Student: A glycine within a helix, its backbone open to approach, marks this site on the DUF3572 domain-containing protein.

The target sequence is: MQQETAETIALQALGWLAAQDELLPVFLGATGASEQDVRMRATEPEFLGAVLDFLMMDDAWVVGFCDAQGLKYETPMMARAALPGGAQMSWT

The starting antibody Fv is: VH: QVQLVQSGAEVKKPGASVKVSCKAFGYFPELYYIHWVRQAPGQGLEWVGWIILIKGRTNYAQKFQGRVTMTRDTSISTAYMELSRLRSDDTAVYYCARKDSSTGGFGIWGQGTMVTVSS VL: DIQMTQSPSSVSASVGDRVTIACRASESVYNYLNWYQQRPGKAPQLLIYAASSLQSGVPSRFSGSGSGTDFTLTINSLQPEDFATYYCQQYDEQTSTFGGGTKLEIK

Computed backbone of the complex, before any changes:
């Protein structure tokens, strides 16, 4: 997946989170960002990677997002891998 | 409250261009795609494309590639659709629309902009 | 782009009838298909999403079925207010495509 496509998917995820009660404030709190900061950082690939990391904390959120956007359920993980810090290996 | 408000009706001659606006209201409207859908009198719905307000990335239906340009102004949360080299069969109501977050369907529509192309 | 074929293009029916409208995609769209009702002079309204899920406020006489490439909208016990045009719509991450529409006329 190209990074530009991954950024677009992550923006869709941010919009989905903003429409869910209480999820956007939790995400912003976890990243130390204000709602005002989102306008400046929504185009930053590292911030967008963090959006996908948050989304993938709960399988029900992933399913809800993918169903709303017409995405395969593996798409958020593939998009994360194409963003900064996403290709990390989780080997012991 | 999410709302889409479009510019007024336009009358154009063949060969001209038209630019229709769609102002988005609600919480952080720049995060969302604005879709454009047109409908010729007595005819079906035809998807034209989308633009992401915050990034300006676009995707156009193949039929309109090369004639449509979508732009935006994030400072006023407004999307624009410009259609060039107009023909009489471009006469239609042009809608902007946005998906509902939970359903994936277009639950939010602008009021429509009638574009008439006549000699 | 995915092509959406809707049939029939029009149907005449009486109040109380059962009406079935078909929609076919040129390739699999999984269950990412919506149905809309459009009354004359108005913007479309969402009826069914995700092939079979009923939008809030839509009467239970409406139902959707299908997956992959073949989809059906069914109206049980047709009412006078159901006189409208119906559209299917596929959606994916990149595109959206409408069917050609089915005009429902009451005899």
């Amino acid at each position: 997946m190209q990074q530009e496509t991954a950024e677009t998917i992550a923006l869709q995820a941010l919009g989905w989170l903003a429409a869910q009660d209480e999820l956007l404030p939790v995400f912003l709190g976890a990243t130390g960002a204000s709602e005002q900061d989102v306008r400046m950082r929504a185009t930053e690939p590292e911030f967008l990677g963090a959006v996908l990391d948050f989304l993938m904390m709960d399988d029900a959120w992933v399913v809800g997002f993918c169903d709303a956007q017409g995405l395969k359920y593996e798409t958020p993980m593939m998009a994360r891998a194409a963003l900064p810090g996403g290709a990390q290996m989780s080997w012991t | 409250q999410v709302q889409l408000v479009q510019s007024g009706a336009e009358v154009k001659k063949p060969g001209a261009s038209v630019k229709v606006s769609c102002k988005a209201f609600g919480y952080f409207p720049e995060l969302y795609y604005i879709h454009w859908v047109r409908q010729a009198p007595g005819q079906g719905l035809e998807w034209v494309g989308w633009i992401i307000l915050i990034k300006g990335r676009t995707n156009y239906a193949q039929k309109f590639q090369g004639r449509v340009t979508m732009t935006r102004d994030t400072s006023i949360s407004t999307a624009y659709m410009e259609l060039s080299r107009l023909r009489s069969d471009d006469t239609a109501v042009y809608y902007c629309a946005r998906k509902d977050s939970s359903t994936g369907g277009f639950g939010i529509w602008g009021q429509g902009t009638m574009v008439t192309v006549s000699s | 782009d995915i092509q959406m074929t809707q049939s029939p293009s029009s149907v005449s029916a009486s109040v109380g009838d059962r009406v079935t409208i078909a929609c076919r995609a040129s390739e699999s769209v999984y269950n990412y298909l919506n149905w809309y009702q459009q009354r004359p002079g108005k913007a479309p309204q969402l009826l069914i999403y995700a092939a079979s899920s009923l939008q809030s406020g839509v009467p239970s006489r409406f139902s959707g079925s299908g997956s992959g490439t073949d989809f059906t909208l069914t109206i049980n016990s047709l009412q006078p207010e159901d006189f409208a045009t119906y559209y299917c719509q596929q959606y994916d991450e990149q595109t959206s495509t409408f069917g050609g529409g089915t005009k429902l006329e009451i005899k």

Numbering runs sequentially along each chain, not by an antibody scheme. What is our evidence?

Tutor: Every structure is a model, and every binding effect is a prediction from scoring it, not a measurement.

Student: What does heavy-chain K55R do in CDR-H2?

Tutor: It scores below the starting baseline. Arginine keeps lysine's salt bridge to target Glu7 and packing on Leu11, and adds Thr43. However, heavy-chain Ile52 loses target Thr8, which may outweigh that gain.

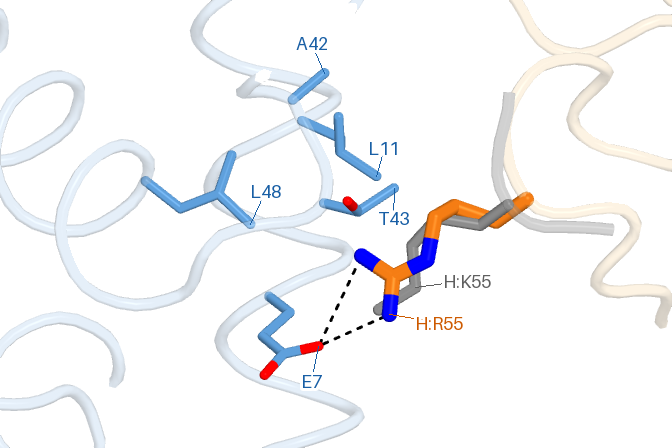
Heavy-chain K55R near target Glu7, Leu11 and Thr43, with the old side chain gray, the new orange and the target blue. Here and below, any dashes link polar atoms that lie close in one sampled model; the discussion ignores those that don't recur across predictions.

Student: And heavy-chain F28L, in CDR-H1?

Tutor: Predicted binding holds level. Leucine lies against target Val38 and Arg39 as phenylalanine does, suggesting that an aromatic ring is optional. Ties leave the baseline unchanged.

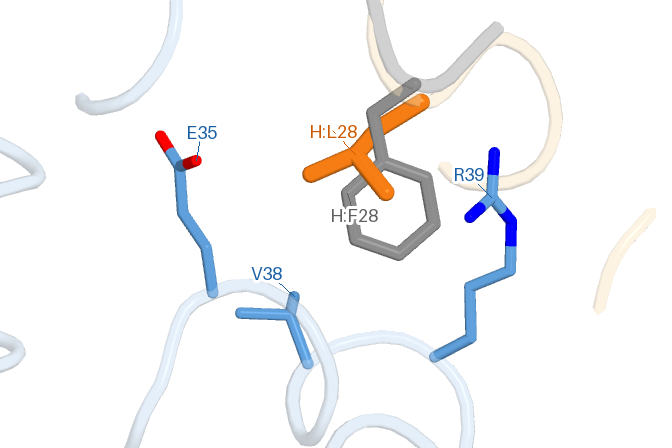
Heavy-chain F28L beside target Val38 and Arg39.

Student: How does heavy-chain K99L fare in CDR-H3?

Tutor: It is predicted to weaken binding. Both side chains only graze target Ala68 and Gln69. Heavy-chain Ser101 gains target Ala19 while heavy-chain Ile52 loses target Thr8, leaving no clear explanation.

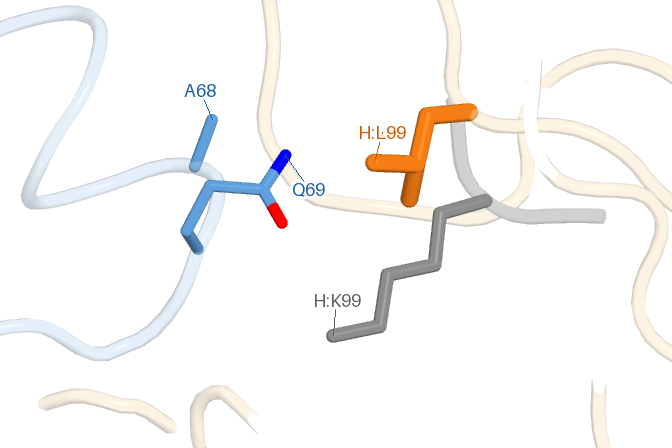
Heavy-chain K99L near target Ala68 and Gln69.

Student: What about heavy-chain I54R, in CDR-H2?

Tutor: That scores far below the baseline. Isoleucine rests on target Leu11, whereas the mutant cannot be placed reliably. A long, charged side chain probably suits this nonpolar spot poorly.

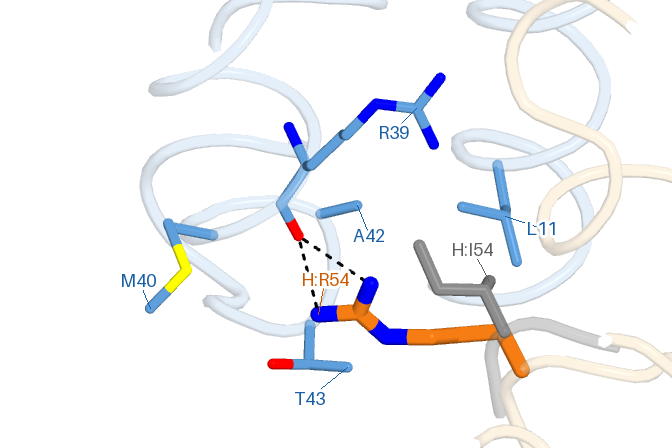
Heavy-chain I54R with target Leu11, Arg39 and Thr43.

Student: What happens with heavy-chain F28Q?

Tutor: It is predicted to diminish binding sharply. Phenylalanine's packing on target Val38 and Arg39 gives way to faint contact with Glu35 and Val38. Since leucine is tolerated, glutamine's polarity is the likely problem.

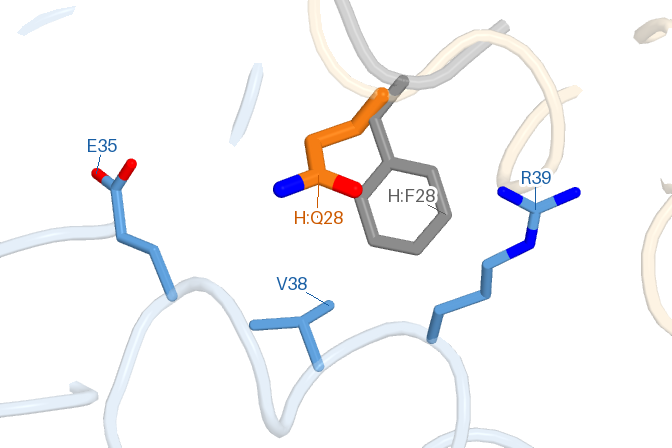
Heavy-chain F28Q beside target Glu35, Val38 and Arg39.

Student: And light-chain Y32I, in CDR-L1?

Tutor: This trial scores below the baseline. Tyrosine covers target Asp67, Gly70 and Leu71 and hydrogen-bonds to the Leu71 backbone; isoleucine retains only Gly70. Light-chain Tyr91 also loses its bond to the target Asp67 backbone.

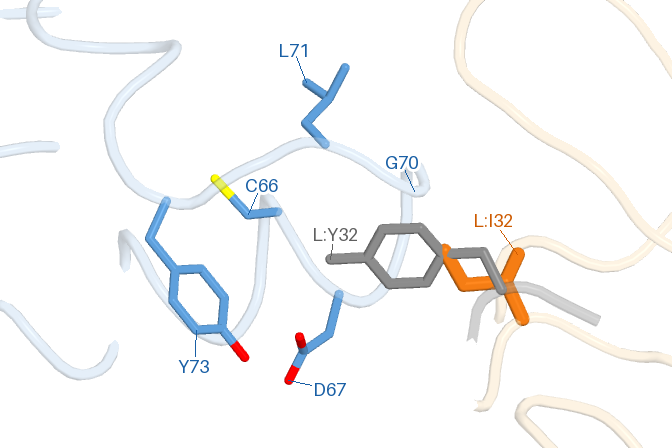
Light-chain Y32I near target Asp67, Gly70 and Leu71.

Student: What does heavy-chain L31Y do in CDR-H1?

Tutor: The mutation is predicted to weaken binding greatly. Leucine fits against target Leu14 and Gly15, the helical glycine, but the tyrosine variant has no dependable modelled position. The ring may be too bulky for so close an approach.

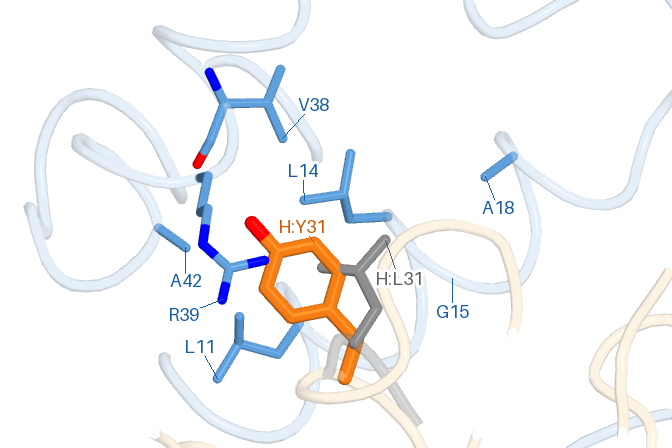
Heavy-chain L31Y beside target Leu14 and Gly15.

Student: How about light-chain Y91D, in CDR-L3?

Tutor: It scores far below the baseline. Tyrosine hydrogen-bonds to the target Asp67 backbone and lies across Gln69 and Gly70. Aspartate merely brushes Gly70; it seems too short, and Asp67 may repel its charge.

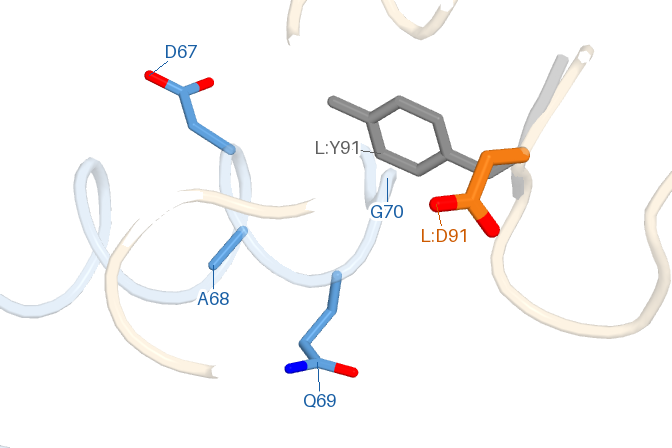
Light-chain Y91D with target Asp67, Gln69 and Gly70.

Student: And light-chain E93W, in the same loop?

Tutor: It scores about even with the baseline. Glutamate contacts only target Leu71, while tryptophan adds Thr5, Thr8, Ile9, Gln12 and Gln69, plus backbone hydrogen bonds. Yet heavy-chain Tyr27, Tyr32 and Ile52 each lose some packing, possibly cancelling the gain.

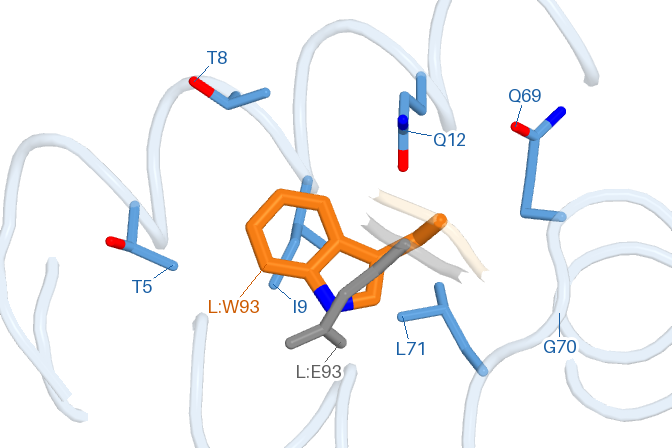
Light-chain E93W among target Thr8, Gln12, Gln69 and Leu71.

Student: What comes of heavy-chain S102D, in CDR-H3?

Tutor: Predicted binding hardly moves. Serine skims target Ala68, and aspartate skims Ala68 and Gln20, so neither appears to contribute much.

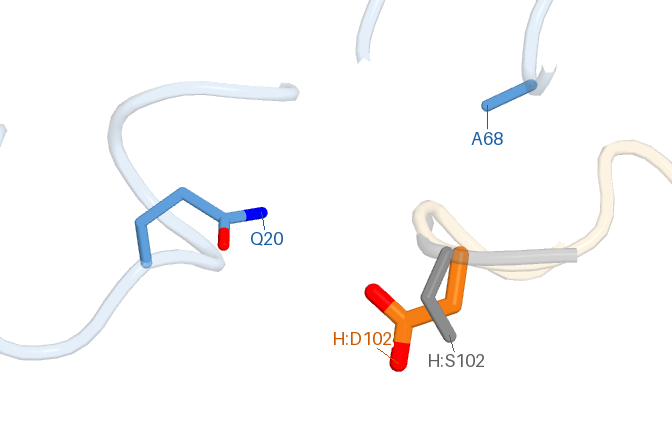
Heavy-chain S102D near target Gln20 and Ala68.

Student: What about heavy-chain K55L?

Tutor: It is predicted to strengthen binding and becomes the baseline. Leucine gives up the salt bridge to target Glu7, keeps Leu11 and adds Thr43, while heavy-chain Arg57 takes over the bridge. Arginine at position 55 also reaches target Thr43, so the benefit plausibly comes from covering this patch with an uncharged, hydrophobic side chain.

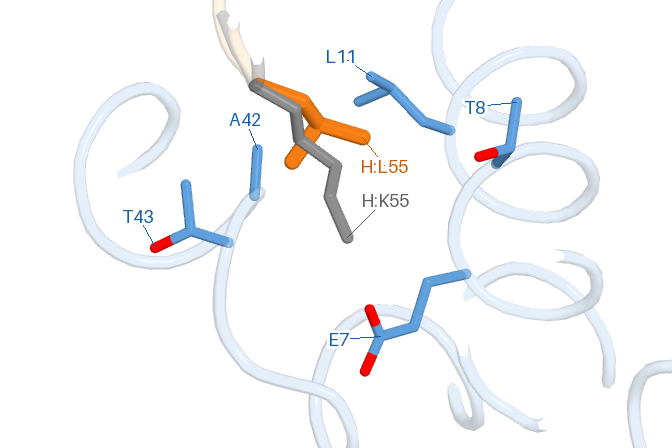
Heavy-chain K55L beside target Glu7, Leu11 and Thr43.

Student: How does light-chain Y32D compare?

Tutor: It is predicted to diminish binding. Like isoleucine, aspartate keeps target Gly70 but loses both the packing and the backbone hydrogen bond at Leu71. Both replacements apparently lack tyrosine's reach.

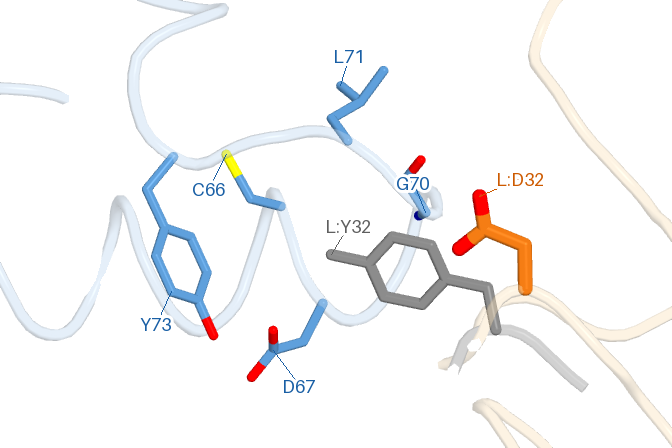
Light-chain Y32D near target Gly70 and Leu71.

Student: And heavy-chain Y33P, in CDR-H1?

Tutor: That scores above the baseline and is carried forward. Tyrosine contacts target Thr8 and hydrogen-bonds to Gln12, whereas proline scarcely reaches Gln12. Heavy-chain Leu31 and Ile54 gain target Leu11 and Thr43 respectively, though heavy-chain Tyr27 loses packing. Proline's constrained backbone may settle the loop more favorably against the hydrophobic patch.

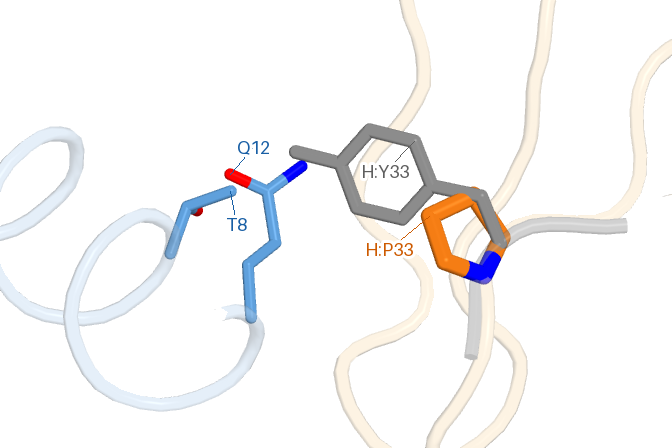
Heavy-chain Y33P with target Thr8 and Gln12.

Student: What does heavy-chain F28G do?

Tutor: It is predicted to weaken binding severely. Phenylalanine now covers target Val38, Arg39 and Ala42, while glycine hardly meets Arg39. Heavy-chain Leu31 also loses target Leu11 and Leu14. A salt bridge gained between heavy-chain Glu30 and target Arg39 apparently cannot replace the hydrophobic bulk.

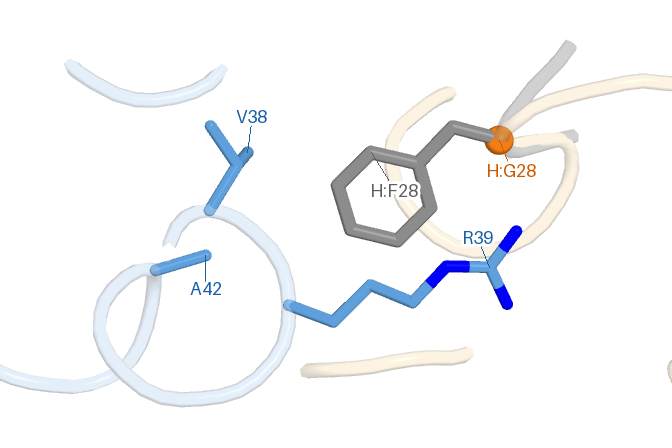
Heavy-chain F28G beside target Val38, Arg39 and Ala42.

Student: How about heavy-chain W50L, in CDR-H2?

Tutor: It scores level with the baseline, so tryptophan stays. Its glancing contact with target Thr8 disappears with leucine, and heavy-chain Tyr27 regains packing, without a clear net effect.

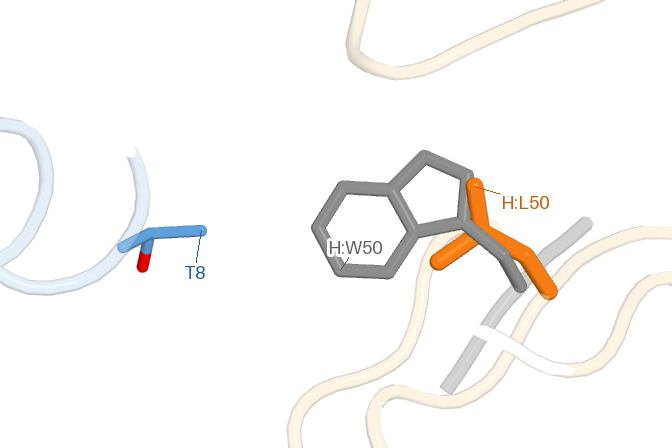
Heavy-chain W50L near target Thr8.

Student: And light-chain N31K, in CDR-L1?

Tutor: This mutation is predicted to boost binding and joins the baseline. Asparagine has no lasting target contact, but the longer, positive lysine forms a salt bridge with target Asp67. Light-chain Tyr30 also gains packing and a hydrogen bond with target Tyr73. Together these seem to outweigh a lost bridge between heavy-chain Arg57 and target Glu4.

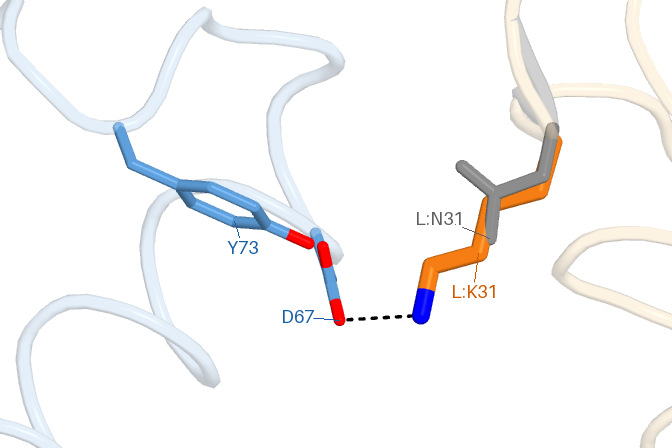
Light-chain N31K with target Asp67 and Tyr73.

Student: What happens with light-chain S96T, in CDR-L3?

Tutor: Predicted binding is essentially unchanged. Neither side chain steadily engages the target, so the extra methyl group probably has little to act on.

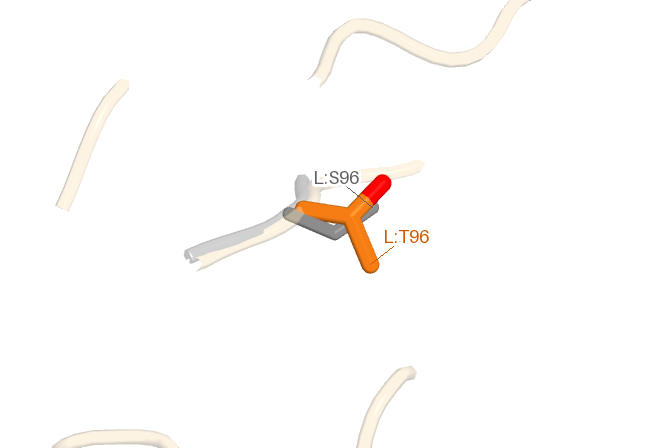
Light-chain S96T, with no target residue near enough to draw.

Student: And heavy-chain R57S, in CDR-H2?

Tutor: It scores about the same, and arginine stays. Arginine hydrogen-bonds to target Thr8 and the Glu4 backbone, while serine only grazes Thr8. A new salt bridge from light-chain Glu93 to target Lys72 may compensate.

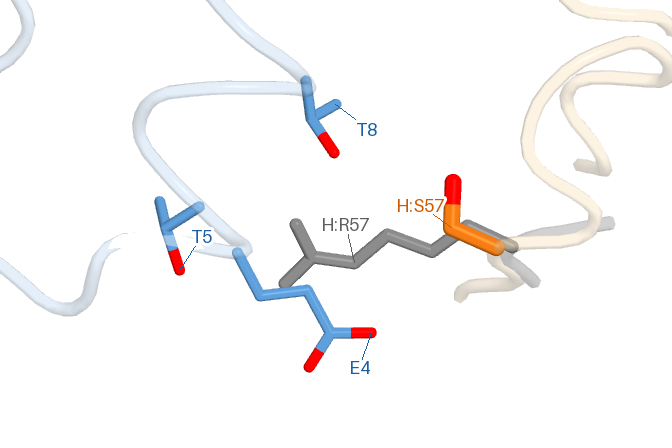
Heavy-chain R57S near target Glu4 and Thr8.

Student: Which design comes out best overall?

Tutor: The one with heavy-chain Y33P/K55L and light-chain N31K. It scores far above the start, with a confidently modelled interface.

Its sequence is: VH: QVQLVQSGAEVKKPGASVKVSCKAFGYFPELYPIHWVRQAPGQGLEWVGWIILILGRTNYAQKFQGRVTMTRDTSISTAYMELSRLRSDDTAVYYCARKDSSTGGFGIWGQGTMVTVSS VL: DIQMTQSPSSVSASVGDRVTIACRASESVYKYLNWYQQRPGKAPQLLIYAASSLQSGVPSRFSGSGSGTDFTLTINSLQPEDFATYYCQQYDEQTSTFGGGTKLEIK

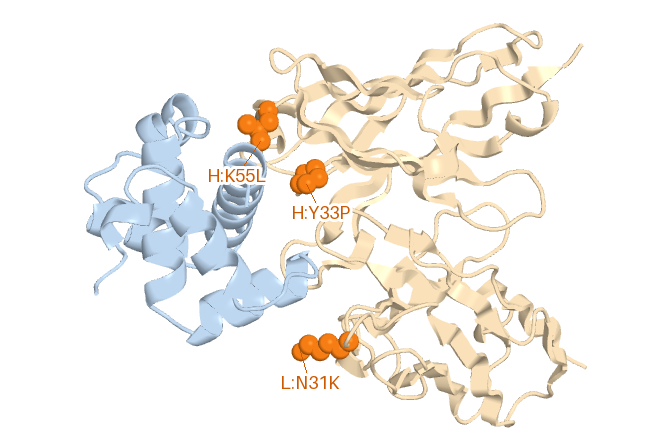
The final complex, with the target pale blue, the binder pale orange and side chains that differ from the start as orange spheres.

Student: So what does this target want from a binder?

Tutor: The predictions favor hydrophobic coverage of its helices. That means phenylalanine or leucine at heavy-chain 28 against target Val38 and Arg39, and aliphatic heavy-chain Leu31, Ile54 and Leu55 around target Leu11. Proline is preferred to tyrosine at heavy-chain 33, perhaps for loop shape.

Along target Asp67 to Leu71, they favor light-chain Tyr32 and Tyr91, which combine ring packing with hydrogen bonds to the target backbone, and light-chain Lys31 to pair with target Asp67.

They disfavor glutamine or glycine at heavy-chain 28, a bulky ring at heavy-chain 31, positive charge at heavy-chain 54 or 55, leucine at heavy-chain 99, and shorter replacements for those two light-chain tyrosines. Extra contact in one place brings no assured gain in predicted binding when packing is lost in another.